Substitutions in a minibinder against a DUF3127 domain-containing protein

The target, a DUF3127 domain-containing protein: MEVIGKVKLIGEVQAFGANGFRKRELVVTTDDQYPQMIMIEFVQDKCDLLNGYAVGQDVKVAINLRGREWISPQGDTKYFNSVQGWRIESLAQSGAQGENLPPVDQFQPASDISNEEPDDLPF

The starting binder, 65 residues long: SPYLEAASAEYDRMSIDELENELYDVGMIMSSPEYLSGAEMAFLNKLMNLIFEKLKEKRAAAANQ

Predicted starting complex, target first:
């Protein structure tokens, strides 16, 4: 299962528990007609996979959906979901070249519309 | 605590892979503290420490085979 899009945010490493369970958040904006801002968690040693990435890069992220029912000691039932990343790769170098803007009948934010400022048009 | 004792017994029966999955689940739950009371968070913290302890024991036992 994969999420493809442009890096919107790379979070700081967070630590939990006495032994430092580590987590890092990545937000990817999908290239859909209605873009989705998908938060993906990288845990433990996977936190380091994000070190080579920056906001604005086009990426493919391998993910697992994780979900758990948890019944507290007091008997309260709760549900927790996570999108967990285990691999990330850059798509920016995949034979990319300068392109025309998408046709006007394409309403999705193309990667060069929502994340581009007027002073930067590199390939 | 009878809940921690029950968890310890359950974790003793788990494989390393199952217990690593449990660690990830507990970590995911603790990542949503707005949905947890202080008592629930304190219990989960003890549970996470217990999981790390059990993993250390099981990995040491596997290395001696």
């Amino acid at each position: 299962m994969e999420v493809i899009g442009k890096v919107k945010l790379i979070g700081e490493v967070q630590a939990f528990g006495a032994n430092g369970f580590r987590k890092r958040e990545l937000v990817v904006t999908t290239d859909d007609q209605y873009p989705q801002m998908i938060m993906i968690e990288f845990v433990q040693d996977k936190c380091d996979l994000l070190n080579g990435y920056a906001v604005g890069q086009d990426v493919k992220v391998a993910i697992n959906l994780r979900g758990r029912e948890w019944i507290s000691p007091q008997g309260d039932t709760k549900y927790f979901n996570s999108v967990q990343g285990w691999r990330i790769e850059s798509l920016a170098q995949s034979g990319a070249q300068g392109e025309n803007l998408p046709p006007v009948d394409q309403f999705q934010p193309a990667s060069d519309i929502s994340n581009e400022e007027p002073d930067d048009l590199p390939f | 605590s009878p809940y921690l004792e029950a968890a310890s017994a359950e974790y003793d029966r788990m494989s390393i892979d199952e217990l690593e999955n449990e660690l990830y689940d507990v970590g995911m739950i603790m990542s949503s503290p707005e949905y947890l009371s202080g008592a629930e968070m304190a219990f989960l913290n003890k549970l996470m420490n217990l999981i790390f302890e059990k993993l250390k024991e099981k990995r040491a036992a596997a290395a001696n085979q």

The site lay mostly on the target's strands. It offered two aromatic patches, F16 with F21 and W70 with F80, along with the basic residues K23, R66, R68 and K78 and a loop bearing P73. The binder met this surface mainly with its second and third helices and the loop between them.

All structures and effects on binding described here were computed, and none was measured. Each mutant was made from the best design so far, called the baseline, and ranked against it. Substitutions always refer to the binder.

The first mutant carried N49D in helix 3, where the asparagine only grazed target A18 and N19. It ranked about level with the starting design and was not kept. The aspartate formed a hydrogen bond to the backbone of A18, apparently to little benefit.

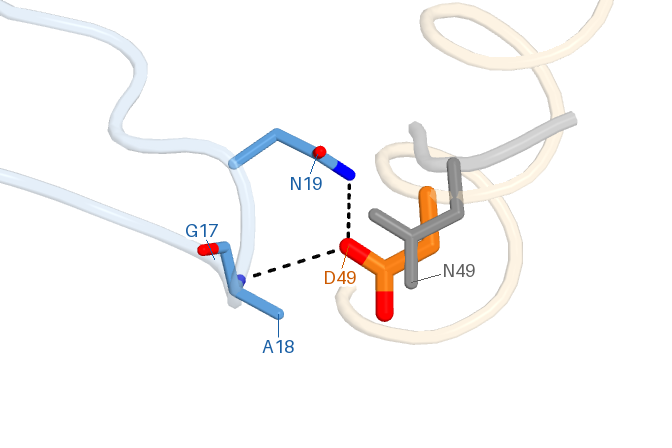
N49D beside target G17, A18 and N19, with the old side chain in gray, the new one in orange and target residues in blue. The close-ups each come from a single predicted structure, whose polar contacts are dashed; some don't hold up in repeat predictions, and the text doesn't count them.

D25H replaced a helix 2 aspartate that formed salt bridges with target R66 and R68 and lay against R68. Predicted affinity decreased, so D25 stayed. Histidine still hydrogen-bonded to both arginines, but the salt bridges were gone, as was the contact of binder M28 with R66. A mostly neutral ring was probably a poor substitute for a negative charge beside two positive ones.

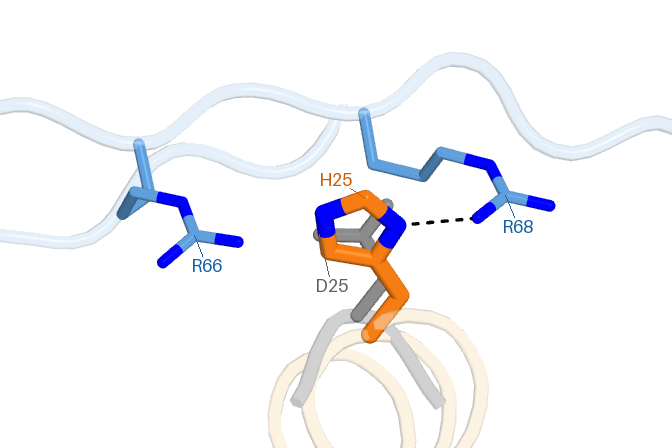
D25H with target R66 and R68.

One turn along the helix, I29H changed an isoleucine that rested on target W70 and F80. This mutant ranked worse and was dropped. Histidine reached both rings, and binder Y24 and M28 gained contacts, but binder E22 and D25 lost their salt bridges to target R68. A polar ring may have suited the aromatic patch poorly and shifted the helix.

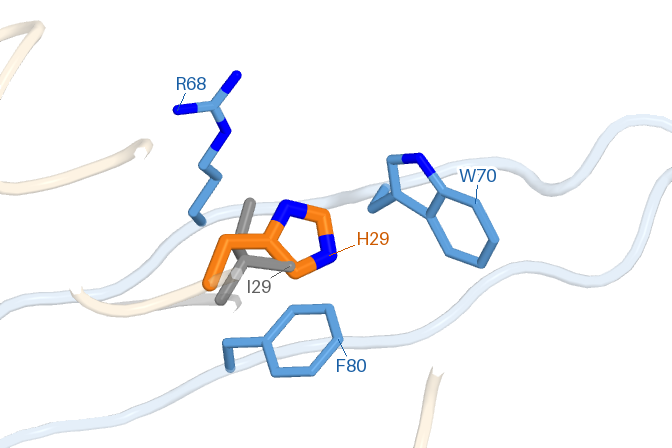
I29H among target R68, W70 and F80.

In the binder's loop, L36D put an acid in place of a leucine that touched target W70. Predicted affinity hardly moved, and the baseline stood. The aspartate had no stable target partner, while binder Y24 gained contacts and binder M28 lost some. The leucine's packing seemed dispensable, or was offset by these shifts.

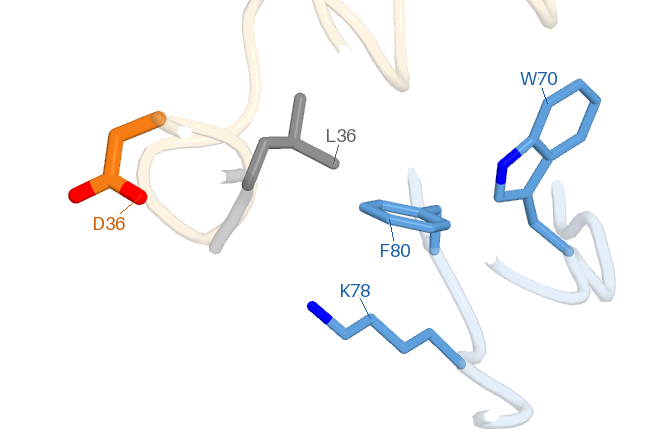
L36D near target W70, K78 and F80.

Y3H altered helix 1, where tyrosine leaned on target P73 and hydrogen-bonded to its backbone. Predicted affinity increased, and the mutant became the baseline. Histidine made the same interactions as tyrosine, so the contacts did not explain the gain.

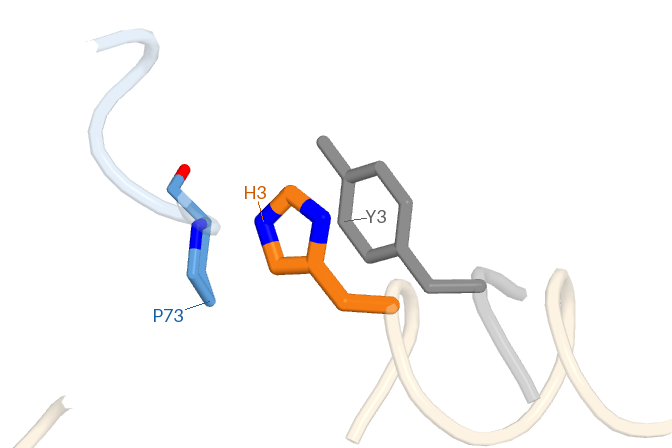
Y3H next to target P73.

The next mutant combined G27A+M30K+N49D. In helix 2, G27 only brushed target F21 and M30 lay against target F16, while N49 in this baseline hydrogen-bonded to the backbone of target A18. The combination ranked better, and all three substitutions were carried forward.

Alanine now pressed against F21, neither K30 nor D49 held a lasting target contact, and binder F52 picked up target F16 and G17. Alanine favors a helix more than glycine does and adds a methyl group for packing, which made it a plausible contributor. However, G27A was never tested alone, so the gain belonged to the set.

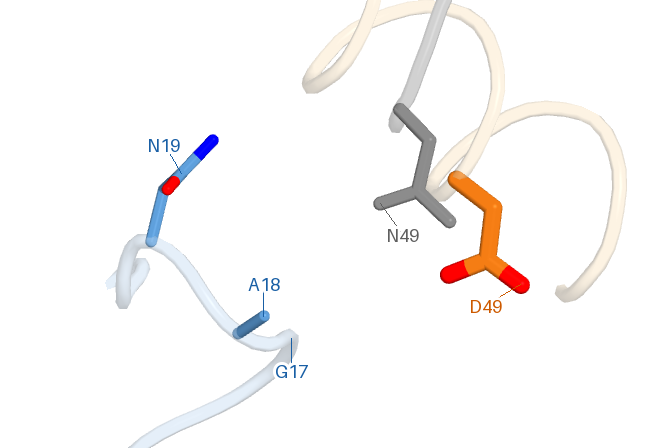
N49D, from G27A+M30K+N49D, with target G17, A18 and N19.

Y24E exchanged a helix 2 tyrosine that spread across target F21, V43, Q44 and R66. The ranking was essentially unchanged, and tyrosine was retained. Glutamate still touched F21 and formed a salt bridge with R66, while binder F52 traded several contacts for target N19. The new charge pair may have compensated for the lost packing.

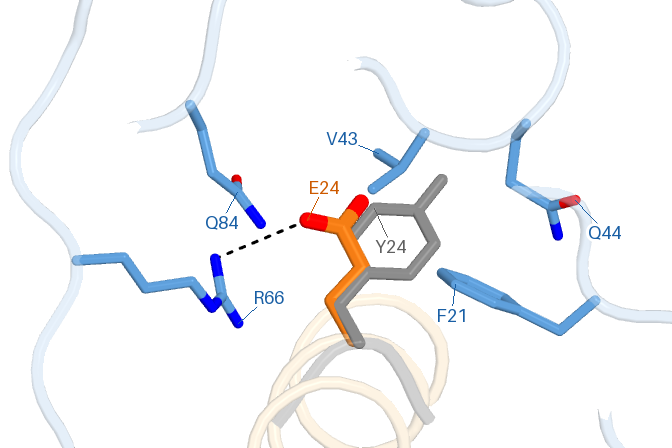
Y24E with target F21, V43, Q44, R66 and Q84.

Y35A+F52Y+E53K spanned the loop and helix 3. Y35 touched target F80 and hydrogen-bonded through its backbone to target K78, F52 covered target F16, G17, G20 and F21, and E53 had no regular partner on the target. Predicted affinity decreased, and the set was discarded.

A35 preserved both loop interactions and K53 stayed clear of the target, but Y52 left the phenylalanine's position for target N19. The added hydroxyl may have fitted that largely nonpolar spot badly, although the other substitutions could also have contributed.

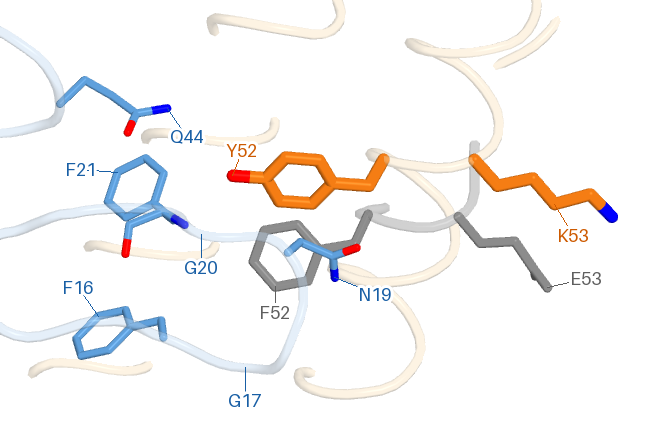
F52Y and E53K with target F16, G17, N19, G20, F21 and Q44.

H3E revisited the residue that lay on target P73 and bonded to its backbone. The mutant ranked alongside the baseline, which kept its histidine. Glutamate maintained the packing without the hydrogen bond, suggesting that this bond mattered little.

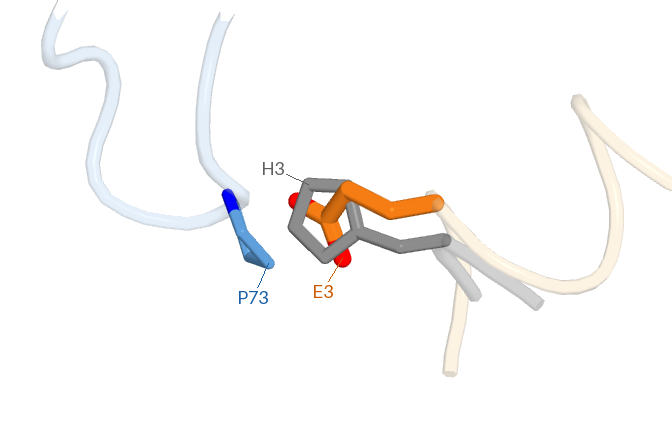
H3E next to target P73.

S31T added a methyl group to a helix 2 serine that hydrogen-bonded to target K23. It ranked worse and was set aside. Threonine made only glancing contact with target K23 and E41, and binder M28 lost touch with target G67. The branched side chain probably could not place its hydroxyl as serine did.

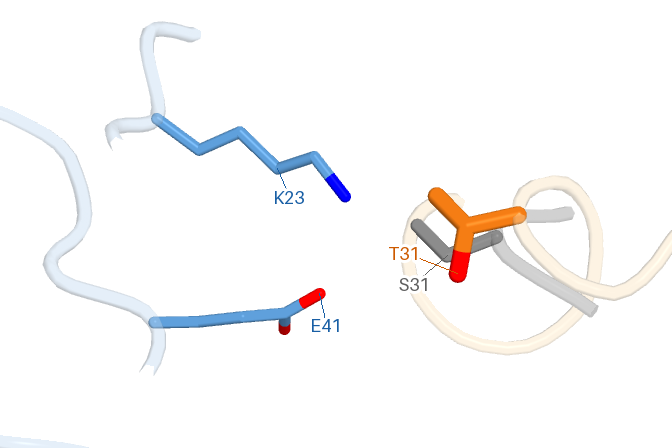
S31T with target K23 and E41.

I29M offered a different side chain where isoleucine met target W70 and F80. Predicted affinity increased, making this the new baseline. Methionine touched the same rings, but nearby contacts grew: binder Y35 and E40 settled against target K78, and Y35 hydrogen-bonded to the backbone of target Y79. A longer, flexible, unbranched side chain may have covered the aromatic patch while letting its neighbors sit closer.

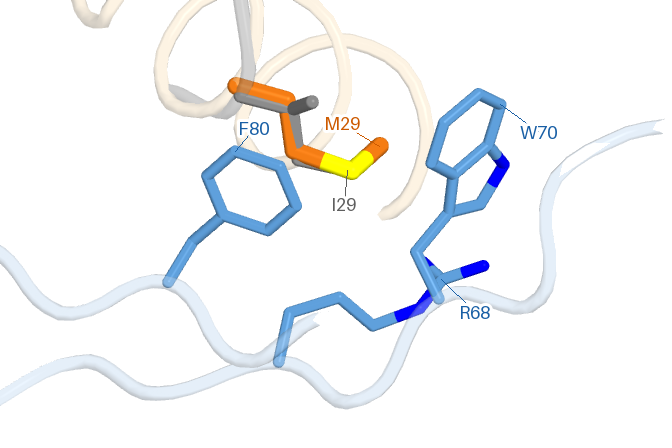
I29M among target R68, W70 and F80.

M29V then put valine at the same spot on target W70 and F80. The mutant ranked far worse, so methionine remained. Valine still touched both rings, but the contacts that binder Y35 and E40 had just gained disappeared. This supported the idea that reach and shape mattered here, since valine is short and, like isoleucine, branches next to the backbone.

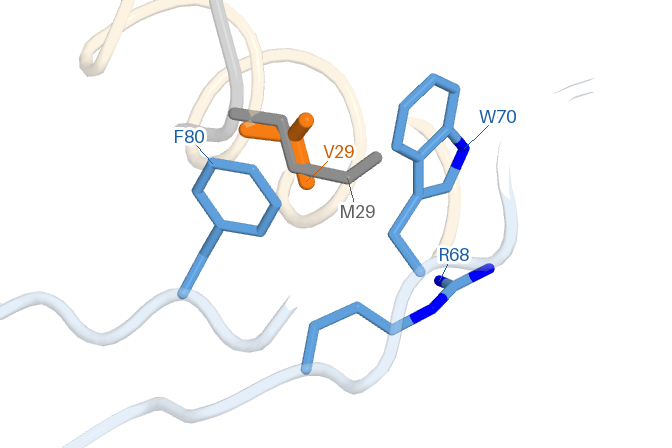
M29V among target R68, W70 and F80.

A27L enlarged the alanine that sat against target F21. Predicted affinity held steady, and the substitution was not adopted. Leucine reached target F16 as well, and other helix 2 residues gained some contacts and lost others. There appeared to be room for a larger side chain, but no net reward for it.

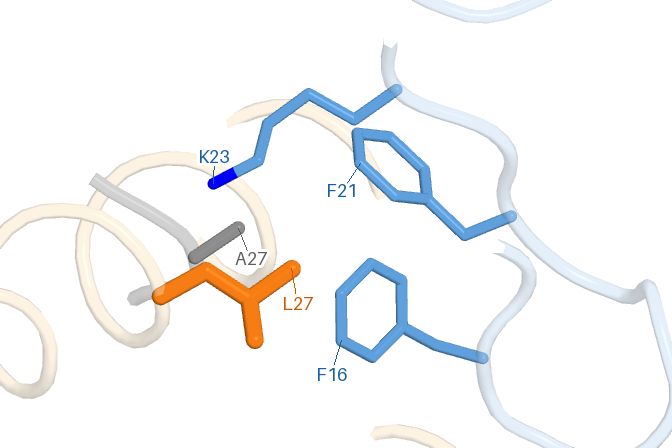
A27L with target F16, F21 and K23.

Y24S removed the ring that contacted target F21, V43, Q44 and R66. The ranking stayed about the same, as did the baseline. Serine touched only F21. Because it offered no compensating salt bridge, the simpler reading of both Y24S and Y24E was that tyrosine's broad footprint contributed less than its size suggested.

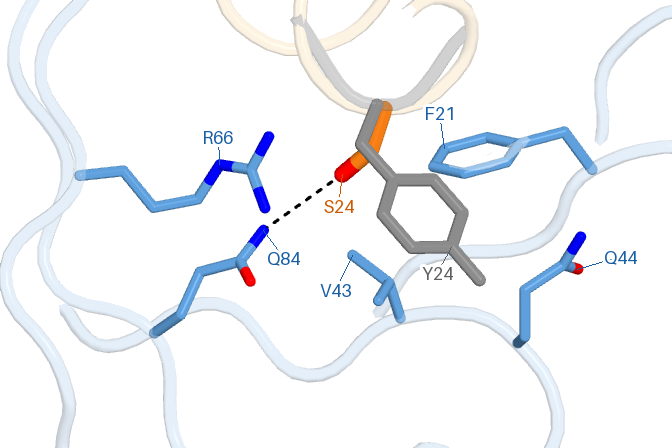
Y24S with target F21, V43, Q44, R66 and Q84.

E22R+M28L+M29I changed three helix 2 residues. E22 formed a salt bridge with target R68, M28 lay across target R66, F80, N81 and S82, and M29 covered target W70 and F80. Predicted affinity decreased sharply, and none of the three was kept.

R22 found no stable partner and may have been repelled by the target's arginines. L28 retained only R66 and S82, while I29 still met both rings. Isoleucine had already ranked below methionine at position 29, but the shares of the charge reversal and the shorter leucine could not be separated.

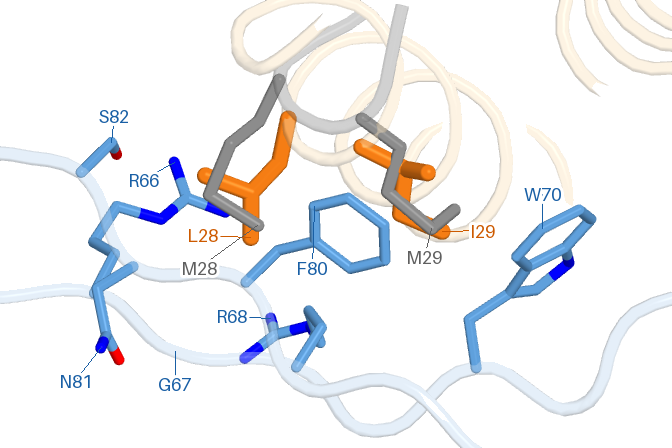
M28L and M29I with target R66, G67, R68, W70, F80, N81 and S82.

E40Q neutralized a helix 3 glutamate that contacted target W70 and S72, formed a salt bridge with target K78 and sat near the like charge of target D76. The mutant ranked no differently to speak of, and E40 stayed. Glutamine hydrogen-bonded to both D76 and K78. Relief from repulsion plausibly balanced the loss of the salt bridge.

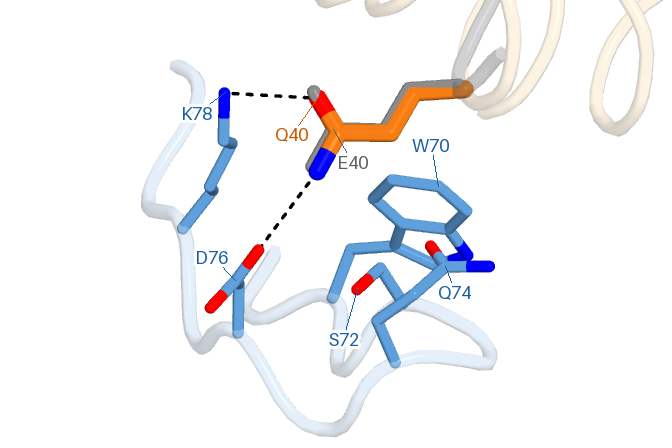
E40Q with target W70, S72, Q74, D76 and K78.

In L23I+Y24I+S31W, the outgoing L23 touched target F21, Y24 spanned target F21, V43, Q44 and R66, and S31 hydrogen-bonded to target K23. A large decrease in predicted affinity followed, and the baseline was retained.

Both isoleucines kept all or most of the earlier packing. Tryptophan spread over target F16, F21, K23, E41 and V43 without serine's hydrogen bond, and binder F52 lost target F16 and G17. Crowding at position 31 would agree with the S31T result, although this mutant did not isolate it.

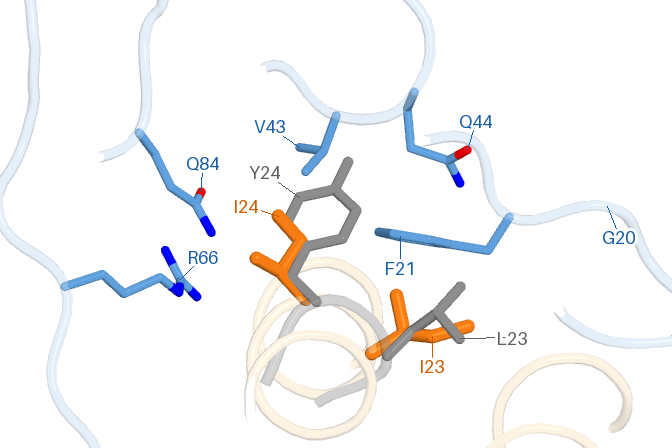
Y24I and L23I with target G20, F21, V43, Q44, R66 and Q84.

The best design overall was the baseline reached with I29M, carrying Y3H+G27A+I29M+M30K+N49D. It ranked far better than the start, and its interface was predicted with confidence.

Its sequence: SPHLEAASAEYDRMSIDELENELYDVAMMKSSPEYLSGAEMAFLNKLMDLIFEKLKEKRAAAANQ

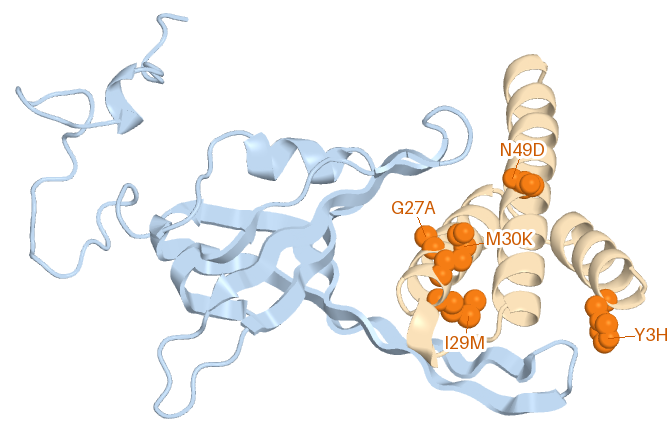
The final complex, with the target in pale blue, the binder in pale orange and side chains that differ from the start as orange spheres.

The predictions favored a binder whose second helix matched both the charged and the aromatic parts of this target. The clearest preferences were an acid at binder position 25 for target R66 and R68, a long, flexible, nonpolar methionine at 29 for target W70 and F80, and a small serine at 31 for target K23. Histidine at 3 also ranked above tyrosine, for no evident reason, and glutamate did about as well as histidine.

Evidence from combined substitutions was less direct. It favored keeping binder E22 near target R68, binder M28 across target F80 to S82, and binder A27 and F52 at the target's F16 and F21 patch. Binder positions 24, 36, 40 and 49 tolerated the single substitutions tried, and 27 accepted leucine. The predictions argued against removing the charge at 25, placing a polar or short branched residue at 29, and enlarging 31. Extra contacts alone did not reliably increase predicted affinity.